# Nanobody design against bacterial glutamine--fructose-6-phosphate aminotransferase

Target sequence: MANVVGSTLACEADDVLYTRAGPEIAVCSTKAFVTQLAALTMLATHLGQARGTLEARRVAELIRGLRGLPARAQAALDLEPAVVALAEHLLATEDAFFIGRGLDYPVAMEGSLKLKEISYVHSEALAAGELKHGTLALVTPGACVIAIGTQPDVIEKTVSNIQEVRARGAEVVGIATEDTAKTLSPHVDRLLTVPAVDPLLAPAVAVIPLQLLAYHVARLRGHDVDQPRNLAKSVTVE

Starting nanobody: QVQLVESGGGLVQAEGSLRLSCLVSGDDISDYSMGWYRQAPGKQREFVARITKGGVPNYADSVRGRFTISKDNSKKTLYLQMGSLQPEDTAVYYCRLGFPPDYWGQGTQVTVSS

In silico complex, binder last:
């Protein structure tokens, strides 16, 4: 049962992302990430039921959330004009940092990895709880920090991390859900808001503007977004 | 049609004060981060101060404690109060609306004599 539901949602989300997100390699990476997250969510839900630690009402909420992911993914794609503007800004900025706590940290890592692979921008993903004097020294005026804040349980700590990097002169772009946007908005220079979604499912939606960002930075720099540099060098010698 | 017009620059003696203004027309500023940047001759434009839509400021180390940024949404105006001015503060000062997208003013000259 769970496998059938997860497969249907992944297919629908992939169709939406493919038709609007650009070249196949960028779309394939998004498909893989969303599919893996959906599968792990369904597995965790199944194990919680089997162990008696997850109530039927919570299971129903997660299934409804999974069924709603295609519409949420489409709404996140509608941020593309704002993402293009950010990509244009990053052409003059060679250092980008991604921060996140809890489930937002894997999203930060995916965003940073994609930016490195496709656009050759120096970027780092930082667990927000690891921001220390040494790490903060890398954050200088002119740095762009992308702060992912989709998790209500830790949003105030994320705000504290935003304040730390802003004290170093960084410009901060926040990625929030509709549920965290009000808390994050006063502390950032720009806010990108994705639809409300269960915190367990937020990574699947929050990753979309980051995939778009990496795609558009690469496109604007004239890179081949279908062939990452590491792979493209071995192919283009011929 | 968004336009930013800086004013309040001029010549001032060291340790003096100036207040820069940036009037925005063609848009509401309440939903935007805004900032001041400066460019001295032969140097790159550098960050001076920024303020979020929620009114949270941040400053470059070189001006912290001497400069104060503020924003008046009803007047569509960004301010920079500059105190304890030094010759190294001499530059063209630019107002910025947004991030991203962003809009820039034409700049106002500040000259600090010794």

Residues are numbered sequentially along each chain, not by an antibody scheme. The site on the aminotransferase combined a largely hydrophobic helix-and-strand patch (A82, A85, L86, H89, C144, V173) with two more polar stretches, R166–E171 and S185–R190.

All structures and outcomes here were computed predictions, not measurements. Each mutant was made from the best design so far and compared with it.

## CDR2 and its flanking loops

The binder mutant R50K/N58E had far lower predicted affinity than the starting design. Binder R50 had formed a salt bridge with target E171 and hydrogen bonds to the G169 and A170 backbone, while binder N58 had hydrogen-bonded to target R166. The mutant could not be placed reliably and was dropped. Lysine may have been unable to reproduce arginine's spread of hydrogen bonds.

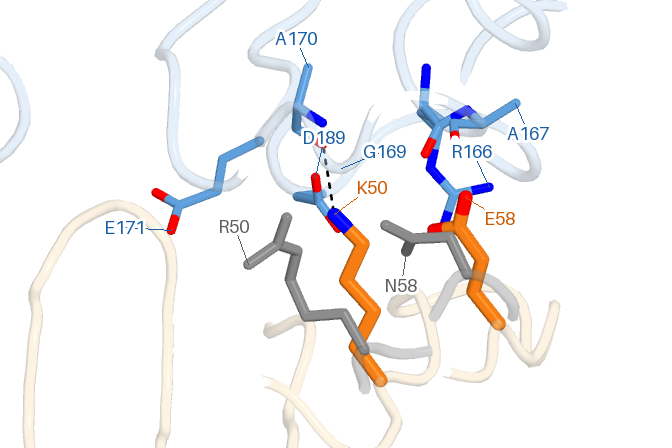
R50K and N58E near target R166 and E171, with old side chains gray, new ones orange and target residues blue. Here and below, any dashes link polar atoms that lie close in one sampled model; the description keeps to bonds found in a majority of the models.

The binder was altered by T52G and P100T, and its modelled grip loosened greatly. Binder T52 had hydrogen-bonded to the target's P186 backbone and rested against H187 and V188, while binder P100 had lain against target A85, L86 and R190. No dependable complex emerged, perhaps because both replacements made their loops more flexible.

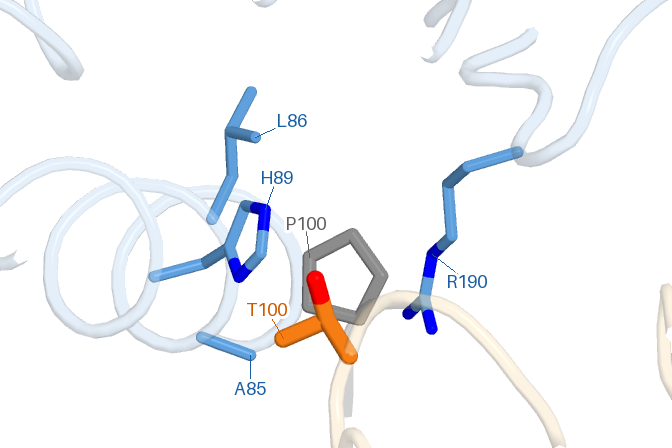
P100T beside target A85, L86 and R190.

G54A with N58D was likely a large setback, leaving no convincing binding arrangement. Binder G54 had only grazed target P186, but glycine can adopt backbone shapes that alanine resists. Aspartate also lacked the amide donor that binder N58 could offer the backbone of target R166. Either could have mattered.

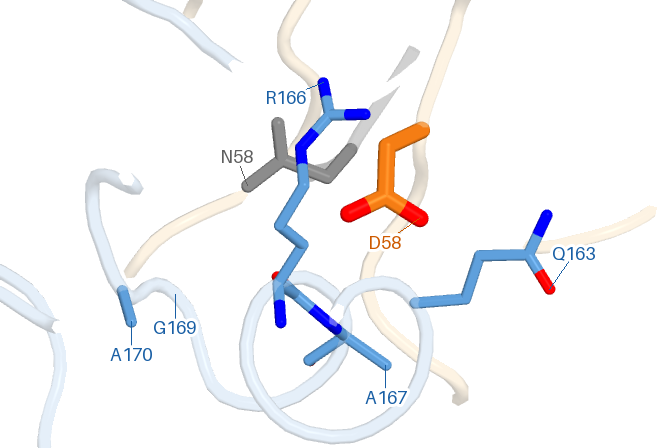
N58D beside target R166 and A167.

When S33D and P100T were tried, predicted binding dropped sharply and the binder's position became uncertain. Binder S33 had hydrogen-bonded to target D189, so aspartate plausibly introduced repulsion between like charges. Its effect could not be separated from that of losing the proline.

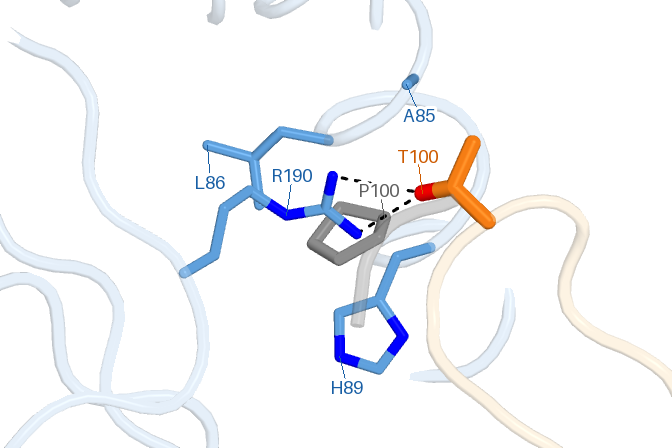
P100T near target A85, L86, H89 and R190.

S33Q with G54I was expected to weaken the complex greatly. Both put larger side chains near the target's P186–D189 stretch. Crowding was a possible cause, though there was no trustworthy structure to check. The starting sequence remained the best design so far.

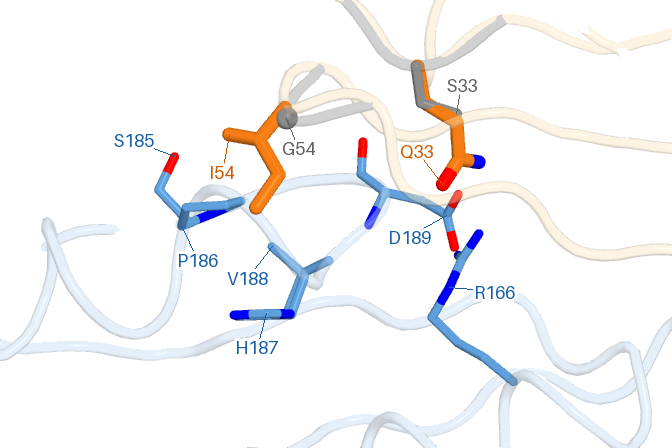
S33Q and G54I laid onto the earlier design's pose, near target P186 and D189.

## CDR2 and CDR3 around target V188–R190

The prediction for K53I with F99I was a gain in binding. Binder K53 had hydrogen-bonded to target S185, whereas I53 nestled against V188, D189 and R190 and made a backbone-to-backbone hydrogen bond with V188. Binder I99 kept the phenylalanine's contacts with target H89, E171 and D189 but lost V173. Binder S33 also gained hydrogen bonds to the backbone of target D189. Closer backbone pairing may have explained the gain, although neither replacement was tested alone. Both were carried forward.

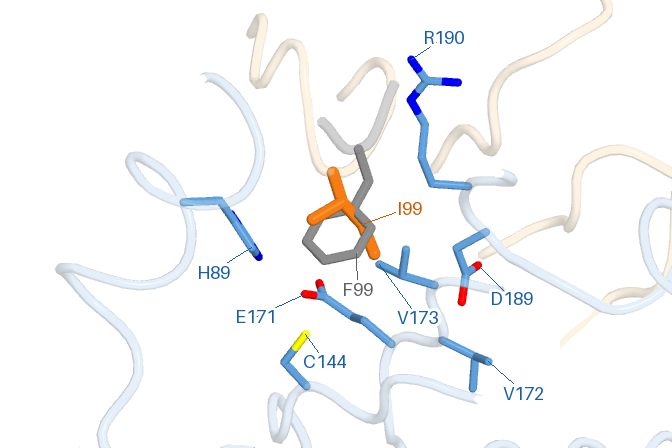
F99I among target H89, E171, V173 and D189.

The mutant V56S/P100S had lower predicted affinity than the best design so far and was set aside. Binder position 56 only brushed the target with either side chain. Binder S100 added hydrogen bonds to the backbone of target A82 and L86 but gave up proline's packing against A85. Polar bonds may have been a poor trade on this nonpolar surface, though the contacts did not settle the cause.

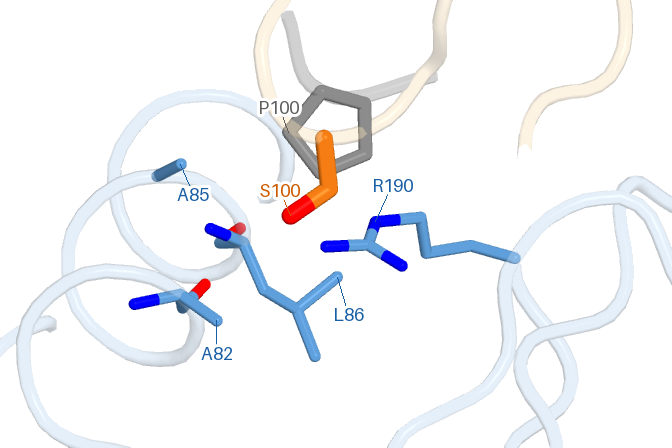
P100S beside target A82, A85, L86 and R190.

Altering the binder by I53K and N58D greatly loosened its predicted grip, and no reliable pose was found. The reversion removed the isoleucine that had lain along target V188–R190, while binder N58 had been making only glancing contact with target R166 and A167. Since the starting design had docked with lysine at 53, N58D was suspect, but it was never isolated.

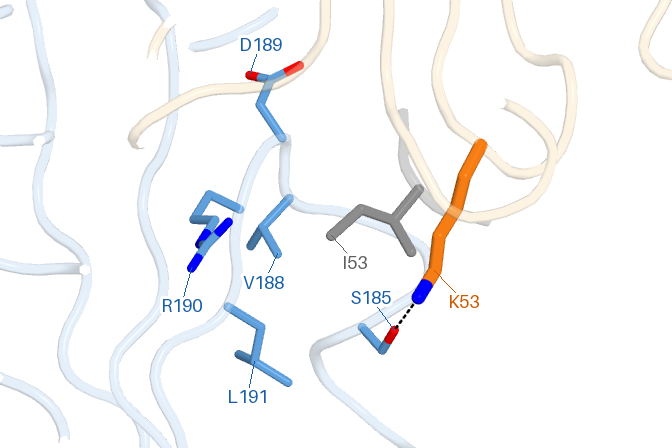
I53K near target S185, V188, D189 and R190.

## CDR3 and the surrounding polar contacts

I99M with P100F was likely a large improvement. Binder M99 kept contact with target H89 and E171, left D189, and reached C144 and V173. Binder F100 preserved proline's contacts with target A85, L86 and R190, including the hydrogen bond from its own backbone to R190, and added V173. A flexible methionine beside an aromatic ring probably filled the hydrophobic patch more completely. This mutant became the best design so far.

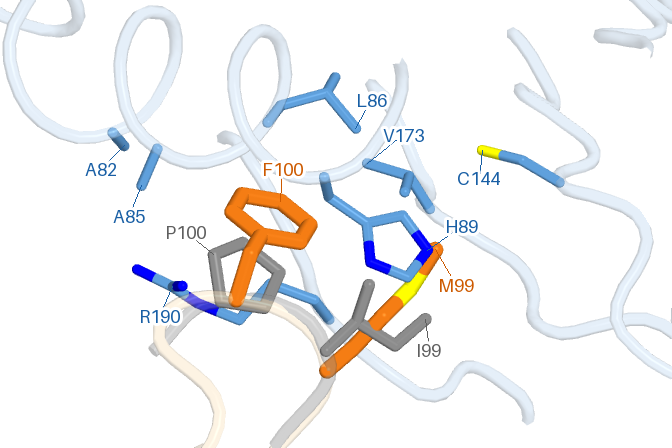
I99M and P100F against target A85, L86, H89, C144 and V173.

When Y32H and R96L were tried, modelled binding fell steeply. Binder Y32 had leaned on target R190, which the smaller histidine hardly reached. Binder R96 had formed a salt bridge with target E171, whereas leucine made no lasting contact. A hydrogen bond from binder S33 to target D189 also disappeared. Together, these losses suggested that the hydrophobic patch needed support from its surroundings.

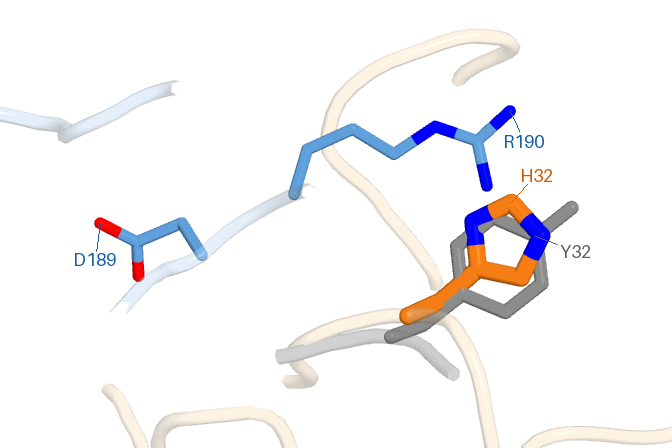
Y32H beside target D189 and R190.

M99R with F100W was expected to weaken the complex severely. Binder W100 retained the phenylalanine's packing partners and added target A82, but lost the backbone hydrogen bond to R190. Binder R99 held none of methionine's contacts, plausibly because its charge suited target C144 and V173 poorly. Binder S33 lost bonds to target D189, and a new salt bridge from binder D102 to target R190 evidently did not compensate.

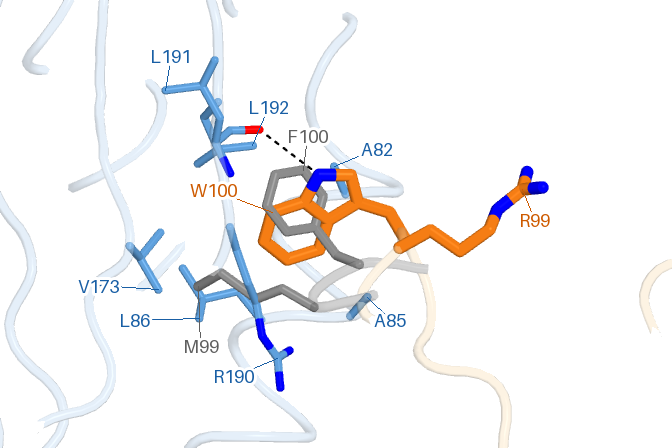
M99R and F100W near target A82, L86, V173 and R190, with the old binder laid onto the new pose.

The prediction for R50Y with M99E was a large loss of binding, with no credible placement on the target. Binder R50 had hydrogen-bonded to the backbone of target R166 and A170, a role tyrosine would struggle to copy. Glutamate at binder position 99 would have put a negative charge on a nonpolar surface beside target E171. Both may have contributed.

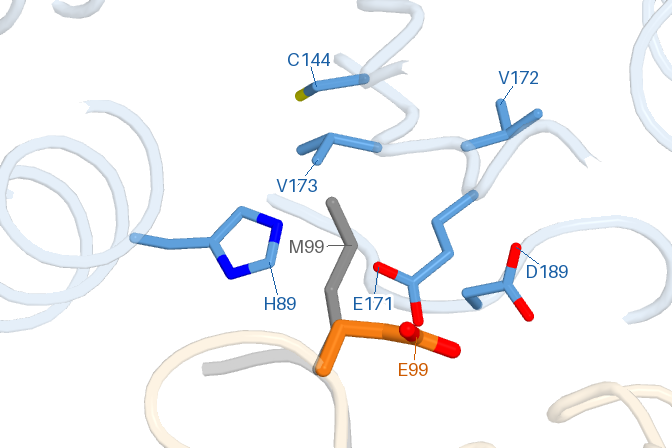
M99E laid onto the earlier design's pose, near target H89, C144, E171 and V173.

The mutant M99F/F100T had far lower computed affinity than the best design so far. Binder F99 touched a broad area, including target H89, E171 and V173, but missed C144. Binder T100 stayed against target A85 and L86 and reached H89, but lost V173 and R190, including the backbone hydrogen bond. A ring at 99 apparently could not stand in for one at 100.

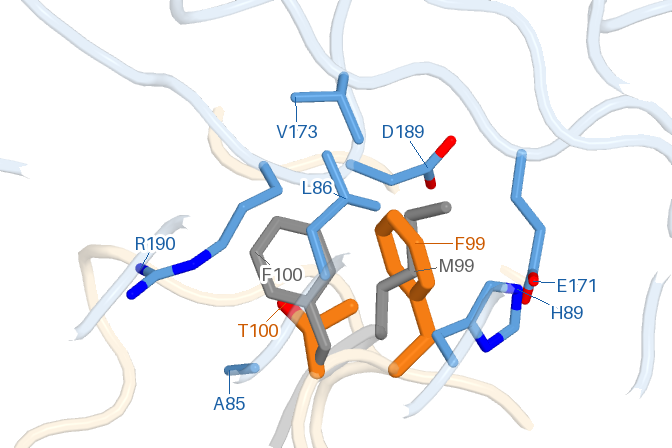
M99F and F100T among target L86, H89, V173 and R190.

## CDR2 beside target R166

The binder was altered by R50K and N58Y, and its predicted grip became far looser. Binder R50 had hydrogen-bonded to the backbone of target R166 despite their like charges, and binder N58 had bonded to the same residue. The mutant had no well-defined pose. Lysine's more limited bonding geometry or tyrosine's bulk may have disrupted this network.

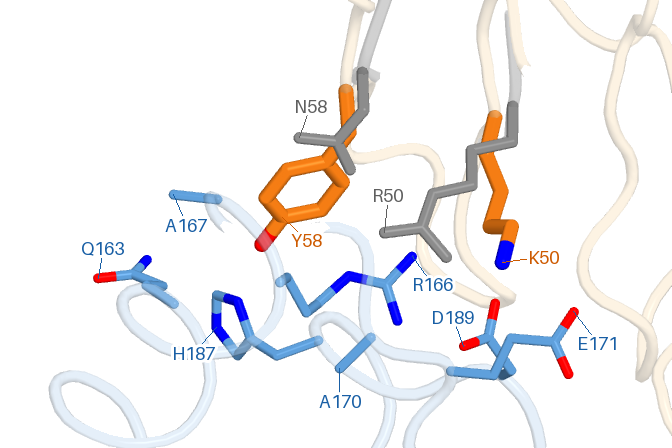
R50K and N58Y near target R166, A170 and E171.

## The whole interface

The best design overall carried K53I, F99M and P100F relative to the start, and its predicted binding was far better, with a confidently modelled interface.

Final nanobody: QVQLVESGGGLVQAEGSLRLSCLVSGDDISDYSMGWYRQAPGKQREFVARITIGGVPNYADSVRGRFTISKDNSKKTLYLQMGSLQPEDTAVYYCRLGMFPDYWGQGTQVTVSS

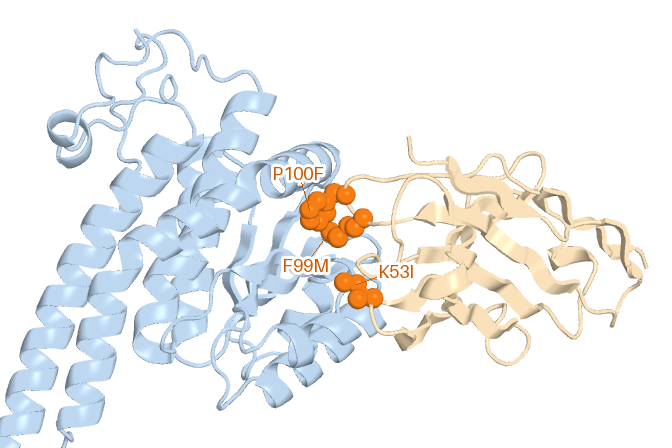
The final complex, with the target pale blue, the binder pale orange and side chains that differ from the start as orange spheres.

The predictions favored a flexible nonpolar side chain at binder position 99 and phenylalanine at 100, together covering target A85, L86, H89, C144 and V173. They also favored isoleucine at binder position 53, with the binder's backbone pairing along target P186–D189.

Around these, the favored binder kept small residues at S33 and G54, packing from Y32 and T52, hydrogen bonds from R50 and N58, and the R96 salt bridge to target E171. Replacements always came in pairs, so preferences at single positions remained inferences. With that caution, the predictions argued against charge at binder position 99, small polar residues at 100, larger side chains at 33 and 54, acids at 33 or 58, and giving up the arginines at 50 and 96.